# Reading a nanobody interface, substitution by substitution

The target is 2,3,4,5-tetrahydropyridine-2,6-dicarboxylate N-acetyltransferase, with this sequence: MEQTYSFAGHSPSVAEDAWLAPGAAVIGRATLAARTAVWFNAVVRADAETISIDEESNIQDGCALHADPGAPLTVGKRVSVGHNAVLHGCTVEDDVLIGMGATVMNHARIGTGSIVAAGALVTEGTQIPPNSLVAGVPGKVRRETTEQEREAIGFNAAGYVALMEQYRG

The starting nanobody (VHH) is: QVQLQESGGGLVQPGGSLRLSCAASGSISNINIMGWYRQVPGKERELVATIYINDRTKFADSARGRFTISRGNAKNTVYLQMNNLKPEDTAVYYCWSFKMFAFAAGTWGQGTQVTVSS

Numbering is sequential along each chain, not by an antibody scheme. The site is mainly a helical stretch of the target from Gln148 to Gln166, plus strand residues Leu97 and Ile115.

At the start, binder Ile33 in CDR1 and Trp96 and Phe98 in CDR3 gather around target Phe155. CDR2 covers the end of the helix near target Ala162, Glu165 and Gln166, while other CDR3 residues reach target Tyr160 and Leu97. All structures and binding effects here, however plausible, are computed rather than measured.

## 1. p.Ile53Lys and p.Phe98Leu

The starting design is the initial running best. Its Ile53 rests on target Ala162 and Gln166, and its Phe98 lies against target Ala152, Phe155 and Asn156.

With both replaced, computed binding falls sharply. The variant has no reliable modelled pose, so its contacts are unknown. Either the added charge or the lost ring could be responsible.

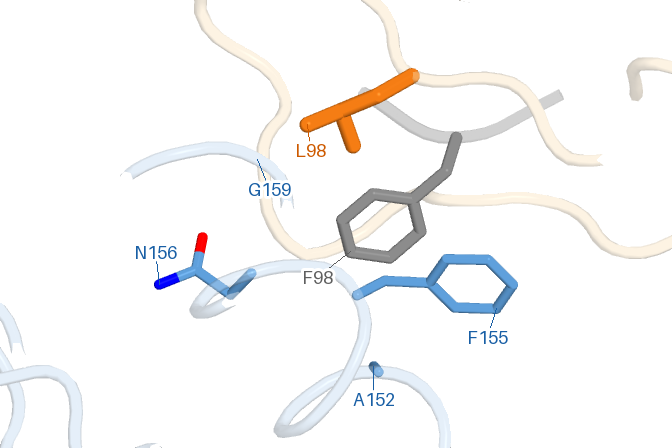
Binder p.Phe98Leu beside target Ala152, Phe155, Asn156 and Gly159, with the old side chain gray, the new one orange and target residues blue. Dashes in these pictures mark polar contacts in a single prediction; the discussion ignores those that don't recur across predictions.

## 2. p.Ile53His and p.Phe98Tyr

Histidine replaces the binder isoleucine touching target Ala162 and Gln166, while the binder ring beside target Phe155 gains a hydroxyl.

The pair is predicted to be strongly deleterious. No dependable pose emerges. Keeping an aromatic ring at 98 is not enough in this combination, though the histidine may account for much of the loss.

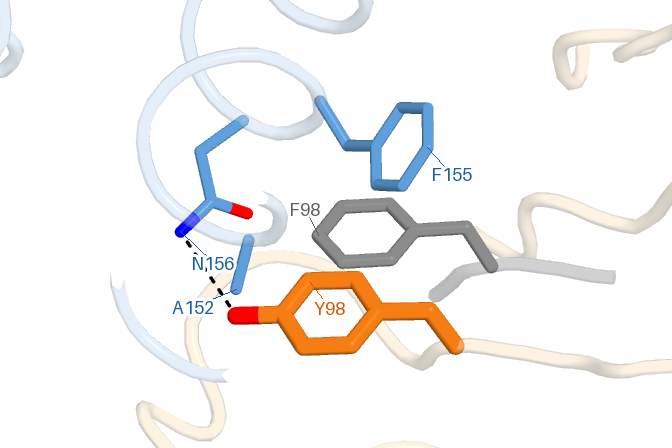
Binder p.Phe98Tyr beside target Ala152, Phe155 and Asn156.

## 3. p.Phe98Glu

Here only binder Phe98 changes, trading the ring that covers target Ala152, Phe155 and Asn156 for an acidic side chain.

Computed binding goes far down, and the nanobody cannot be placed with confidence. This substitution alone suffices for the loss. A likely reason is that glutamate offers less nonpolar surface and is costly to strip of water.

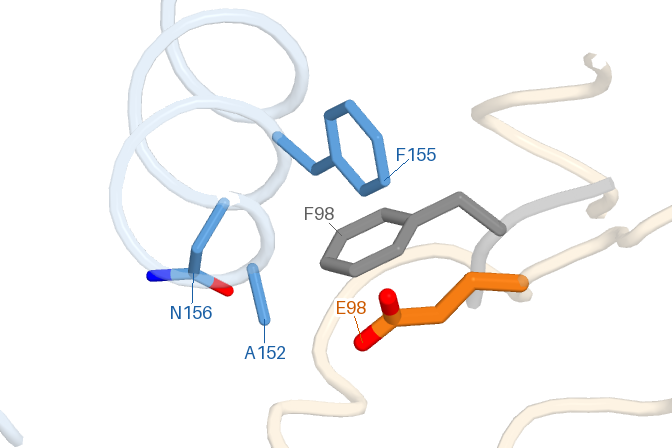
Binder p.Phe98Glu with target Ala152, Phe155 and Asn156.

## 4. p.Ile53Leu, p.Asn54Asp and p.Phe98Arg

Binder Ile53 and Phe98 change again, now alongside Asn54, which touches target Ala162 and hydrogen-bonds to target Glu165.

The prediction is strongly deleterious, with no trustworthy pose. Aspartate could repel target Glu165, and arginine brings charge to a largely nonpolar patch, but the three effects cannot be separated.

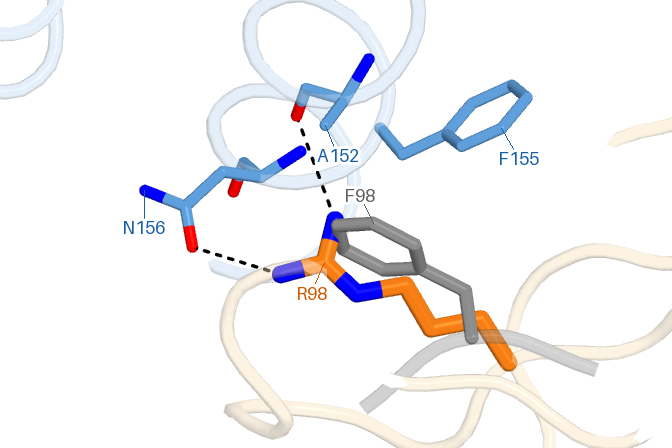
Binder p.Phe98Arg near target Ala152, Phe155 and Asn156.

## 5. p.Ile53Leu

Binder Ile53, against target Ala162 and Gln166, becomes its isomer, with the branch one carbon farther from the backbone.

Computed binding goes down. The pose is too uncertain to supply an explanation. Since the two residues are similarly hydrophobic, shape may matter here.

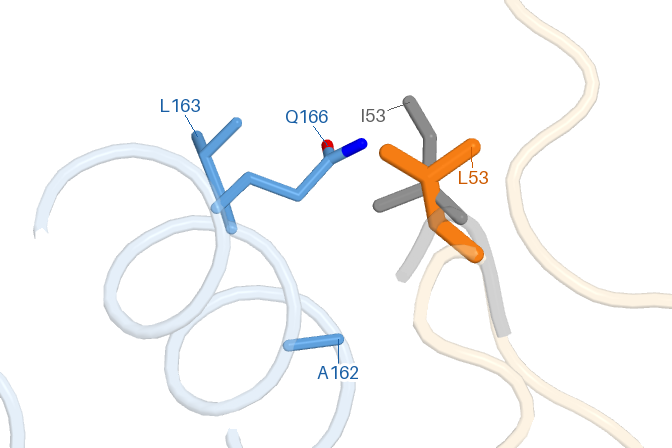
Binder p.Ile53Leu beside target Ala162, Leu163 and Gln166.

## 6. p.Ile33Tyr, p.Ile53Asn and p.Ala105Thr

Each binder CDR receives a substitution. Beforehand, Ile33 contacts target Phe155, Ile53 contacts target Ala162 and Gln166, and Ala105 contacts target Gln148.

A large drop in computed binding follows, without a reliable pose. Tyrosine might crowd the cluster around target Phe155, although nothing isolates it.

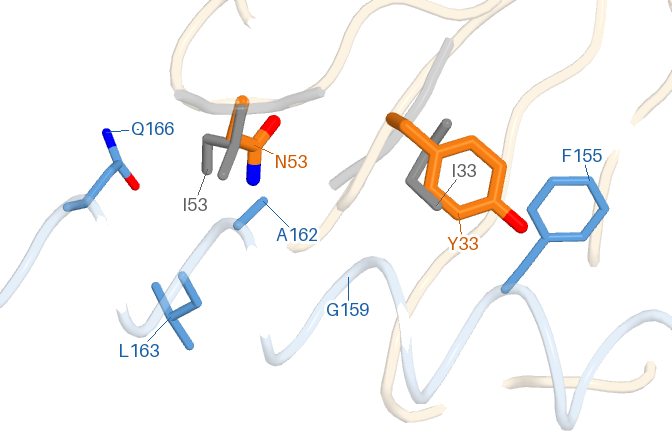
Binder p.Ile33Tyr and p.Ile53Asn, overlaid on the earlier pose near target Phe155, Gly159, Ala162 and Gln166.

## 7. p.Ile53Ser and p.Ala102Thr

Binder Ile53 gives up its nonpolar contact with target Ala162 and Gln166 for a small polar side chain. Binder Ala102, in CDR3, has no steady target contact.

The pair is predicted to be beneficial and becomes the running best. Ser53 hydrogen-bonds to target Gln166, and binder Asn54 now touches that glutamine too, while binder Asn32 loses contact with target Gly159.

Thr102 still has no steady partner. Serine is therefore the more obvious explanation, its short hydroxyl suiting the target's amide, but threonine could contribute through loop shape.

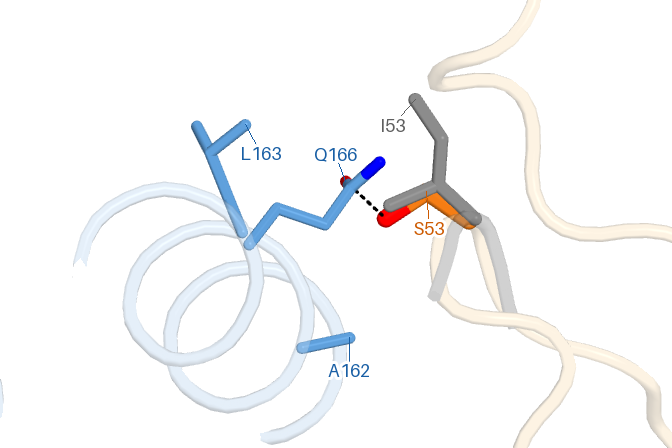
Binder p.Ile53Ser with target Ala162, Leu163 and Gln166.

## 8. p.Tyr52Phe

In the running best, CDR2 Tyr52 lies over target Ala158, Gly159 and Ala162, small residues that leave room for a ring. The substitution removes only its hydroxyl.

Computed binding declines. Phe52 keeps both alanine contacts but loses target Gly159. The hydroxyl may help seat the ring against the helix, though no hydrogen bond to the target is seen.

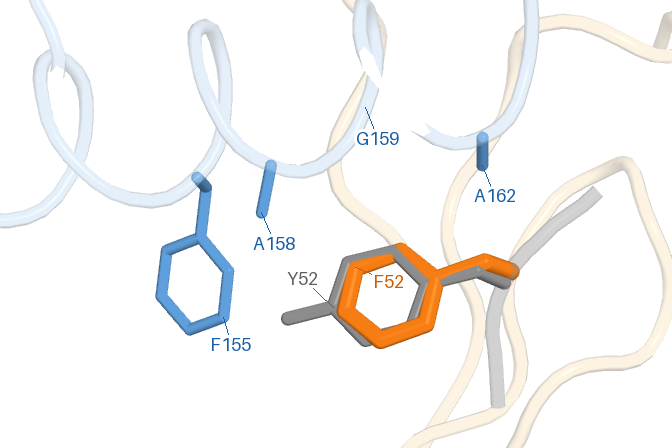
Binder p.Tyr52Phe over target Phe155, Ala158, Gly159 and Ala162.

## 9. p.Phe98Val and p.Phe103Leu

Two CDR3 rings become aliphatic: Phe98, currently against target Ala152 and Phe155, and Phe103, against target Leu97.

Together they are predicted to be strongly deleterious, and the pose is unresolved. Valine probably cannot cover the helix as phenylalanine does, but the leucine's share is unknown.

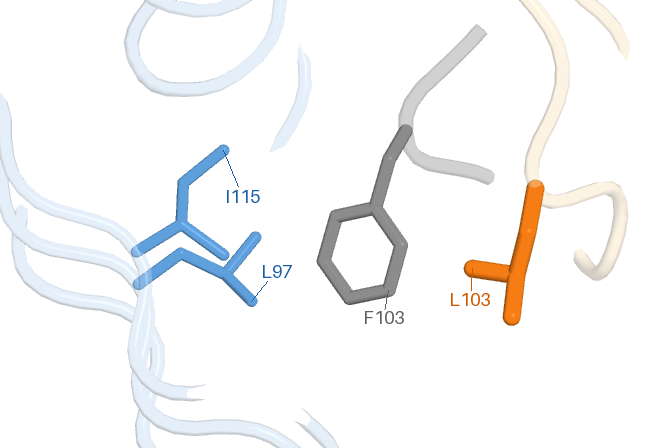
Binder p.Phe103Leu, overlaid on the earlier pose beside target Leu97 and Ile115.

## 10. p.Tyr52Phe and p.Arg56Leu

Binder Tyr52, over target Ala158, Gly159 and Ala162, again loses its hydroxyl. Nearby in CDR2, leucine replaces Arg56, which forms a salt bridge with target Glu165.

Computed binding drops steeply, leaving no credible pose. The loss exceeds that of p.Tyr52Phe alone, suggesting that leucine adds a cost in this background. That could reflect the missing salt bridge or a greasy side chain at a polar edge.

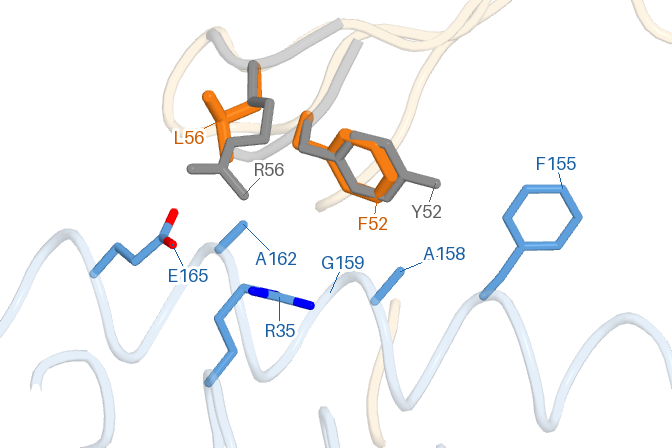
Binder p.Tyr52Phe and p.Arg56Leu, overlaid on the earlier pose near target Arg35, Ala158, Gly159, Ala162 and Glu165.

## 11. p.Met100Leu, p.Phe103Thr and p.Ala104Ser

All three positions lie in CDR3. Met100 touches target Gly159 and Tyr160, Phe103 touches target Leu97, and Ala104 has no lasting contact.

Computed binding goes up, and all three substitutions join the running best. Leu100 keeps methionine's contacts and adds target Asn156. Thr103 sits against target Ile115 instead of Leu97, and Ser104 just grazes target Ala152.

The less flexible leucine may fit the helix better, and threonine may let the loop settle by the strands. No single change can take the credit.

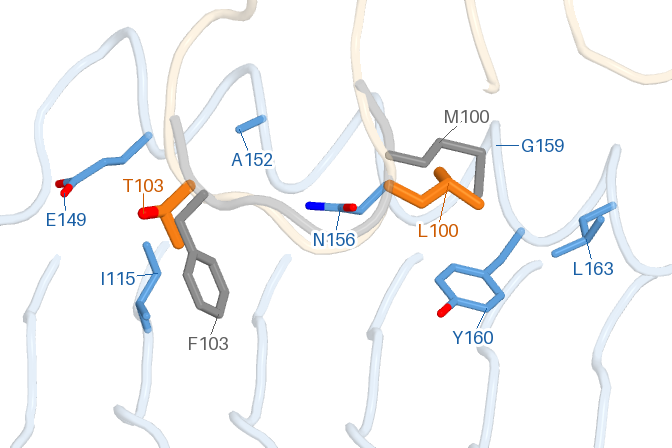
Binder p.Met100Leu and p.Phe103Thr among target Ile115, Ala152, Asn156, Gly159 and Tyr160.

## 12. p.Trp96Met and p.Leu100Trp

Binder Trp96 leans on target Phe155, while binder Leu100 fits against target Asn156, Gly159 and Tyr160. The trial removes an indole at one position and adds one at the other.

This is predicted to be highly deleterious. With no reliable pose to inspect, lost aromatic packing at 96 and crowding at 100 both remain plausible.

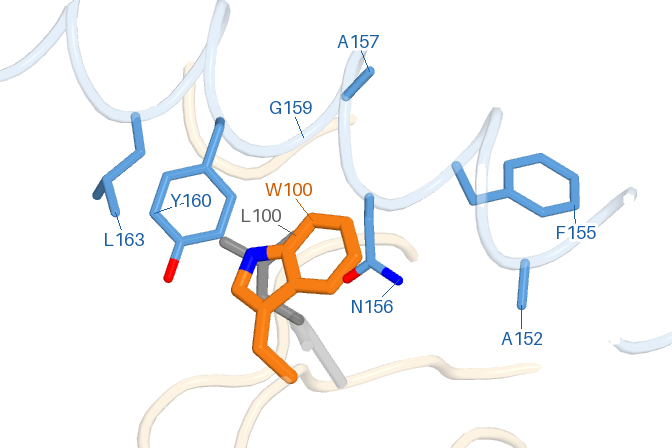
Binder p.Leu100Trp, overlaid on the earlier pose near target Asn156, Gly159, Tyr160 and Leu163.

## 13. p.Asn32Ser, p.Ser53Asp and p.Asn54Leu

Binder Asn32 now has no steady contact. Ser53 hydrogen-bonds to target Gln166, including a backbone bond, and Asn54 touches target Ala162 while bonding to target Glu165.

Computed binding goes down a long way, and placement becomes uncertain. Aspartate brings negative charge near target Glu165, and leucine's side chain cannot hydrogen-bond, so disruption of this polar network is a reasonable guess.

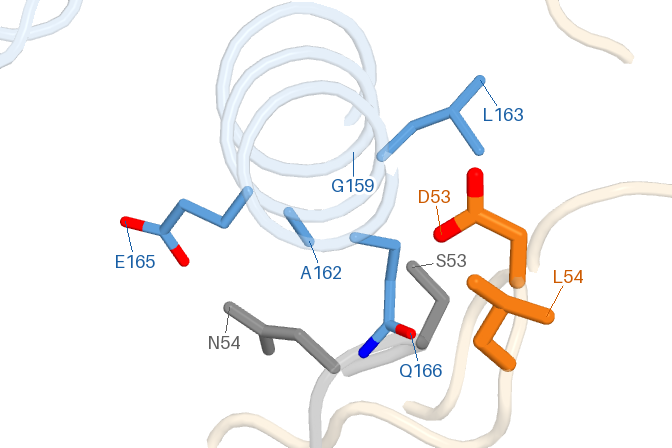
Binder p.Ser53Asp and p.Asn54Leu beside target Ala162, Glu165 and Gln166.

## 14. p.Phe101Gly

In the running best, CDR3 Phe101 reaches target Gln60, Gly82, Leu97, Gly99, Met100 and Tyr160, and makes a backbone hydrogen bond to target Asn156. Glycine removes the whole side chain.

The substitution is predicted to be beneficial and is carried forward. The ring's contacts vanish, but the backbone bond survives. Elsewhere, binder Asn30 gains contact with target Leu163, and binder Thr103 with target Leu97.

Perhaps the ring fits only with strain, or glycine permits a more comfortable loop conformation. A side chain that touches many residues is not necessarily helping.

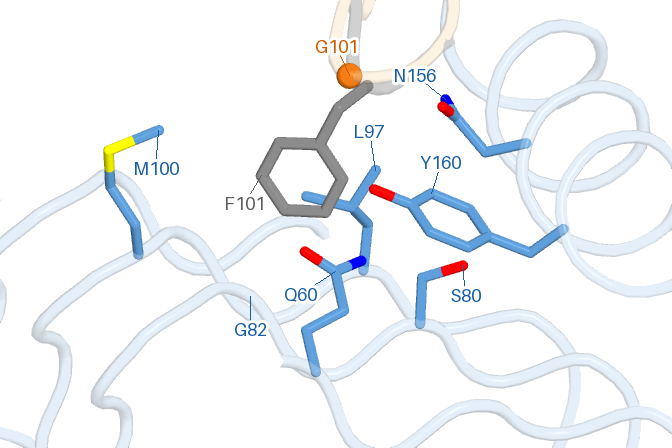
Binder p.Phe101Gly among target Gln60, Gly82, Leu97, Met100, Asn156 and Tyr160.

## 15. p.Tyr52Phe, p.Phe98Tyr and p.Thr103Ser

Binder Tyr52 covers target Ala158, Gly159 and Ala162, and Phe98 covers target Ala152, Phe155 and Asn156. Binder Thr103 touches target Leu97 and Ile115.

Computed binding goes down. Tyr98 keeps its packing and adds a hydrogen bond to the backbone of target Ala152. However, Phe52 loses target Gly159, and Ser103 leaves target Leu97, only brushing Ile115, Gln148, Glu149 and Ala152.

Binder Asn30 also loses target Leu163, and a backbone bond that binder Thr102 has by now formed with target Asn156 disappears. These scattered losses probably outweigh the new bond.

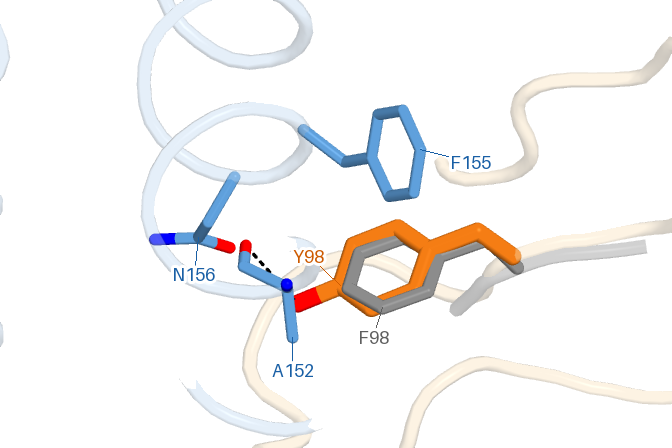
Binder p.Phe98Tyr next to target Ala152, Phe155 and Asn156.

## 16. p.Tyr52Phe and p.Arg56Asp

The binder ring over target Ala158, Gly159 and Ala162 loses its hydroxyl, and binder Arg56, salt-bridged to target Glu165, has its charge reversed.

The pair is predicted to be about neutral, so the running best stands. Phe52 keeps tyrosine's contacts this time, Asp56 sits near the like-charged target Glu165, and binder Asn30 loses target Leu163.

The contacts do not explain this tolerance. The salt bridge appears dispensable here, which cautions against blaming trial 10 on its loss alone.

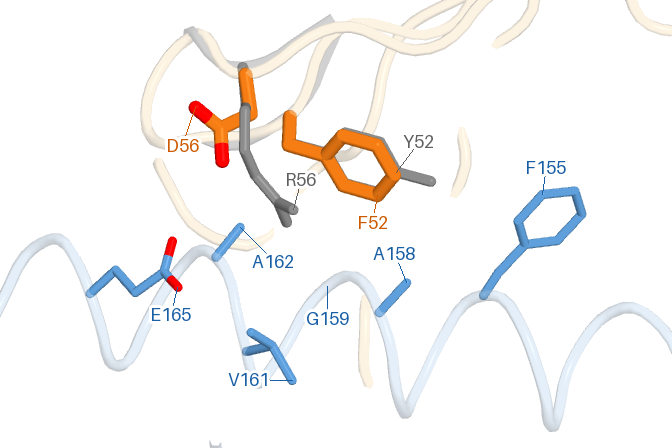
Binder p.Tyr52Phe and p.Arg56Asp near target Ala158, Gly159, Ala162 and Glu165.

## The final design and what the target favors

The overall best comes from trial 14 and carries p.Ile53Ser, p.Met100Leu, p.Phe101Gly, p.Ala102Thr, p.Phe103Thr and p.Ala104Ser. Its computed binding is far above the start's, and its interface is modelled with confidence.

Final sequence: QVQLQESGGGLVQPGGSLRLSCAASGSISNINIMGWYRQVPGKERELVATIYSNDRTKFADSARGRFTISRGNAKNTVYLQMNNLKPEDTAVYYCWSFKLGTTSAGTWGQGTQVTVSS

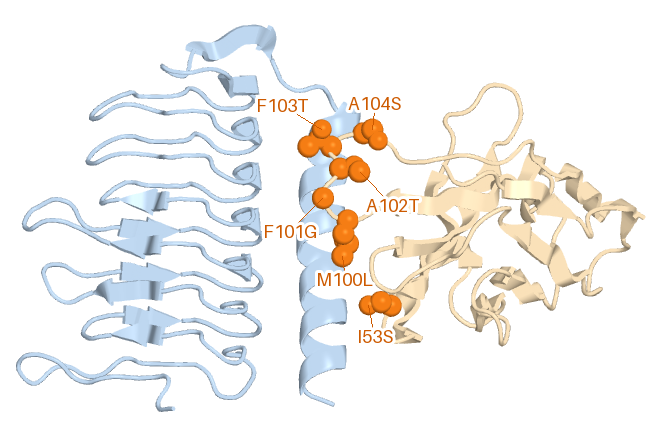
The final complex, with the target pale blue, the binder pale orange and side chains that differ from the start as orange spheres.

The predictions favor a hydrophobic cluster around target Phe155, supplied by binder Ile33, framework Leu47, Trp96 and Phe98. Every variant replacing Phe98 fares worse, though only glutamate is tested alone.

Along the helix, they favor binder Tyr52 over the small target residues, a small hydrogen-bonding serine at 53 facing target Gln166, and Asn54 beside target Glu165. Binder Arg56 also pairs with that glutamate, but its charge does not appear essential.

In CDR3, the favored combination is compact: Leu100 against target Gly159 and Tyr160, Gly101 and Thr102 making backbone bonds to target Asn156, and Thr103 against target Leu97 and Ile115.

The clearest things to avoid in the binder are glutamate at 98, leucine at 53, phenylalanine at 101 in this loop, and removal of the Tyr52 hydroxyl on its own. Extra bulk at 33 or 100 and acidic residues at 53 or 54 also look unfavorable, but that evidence comes only from combined substitutions.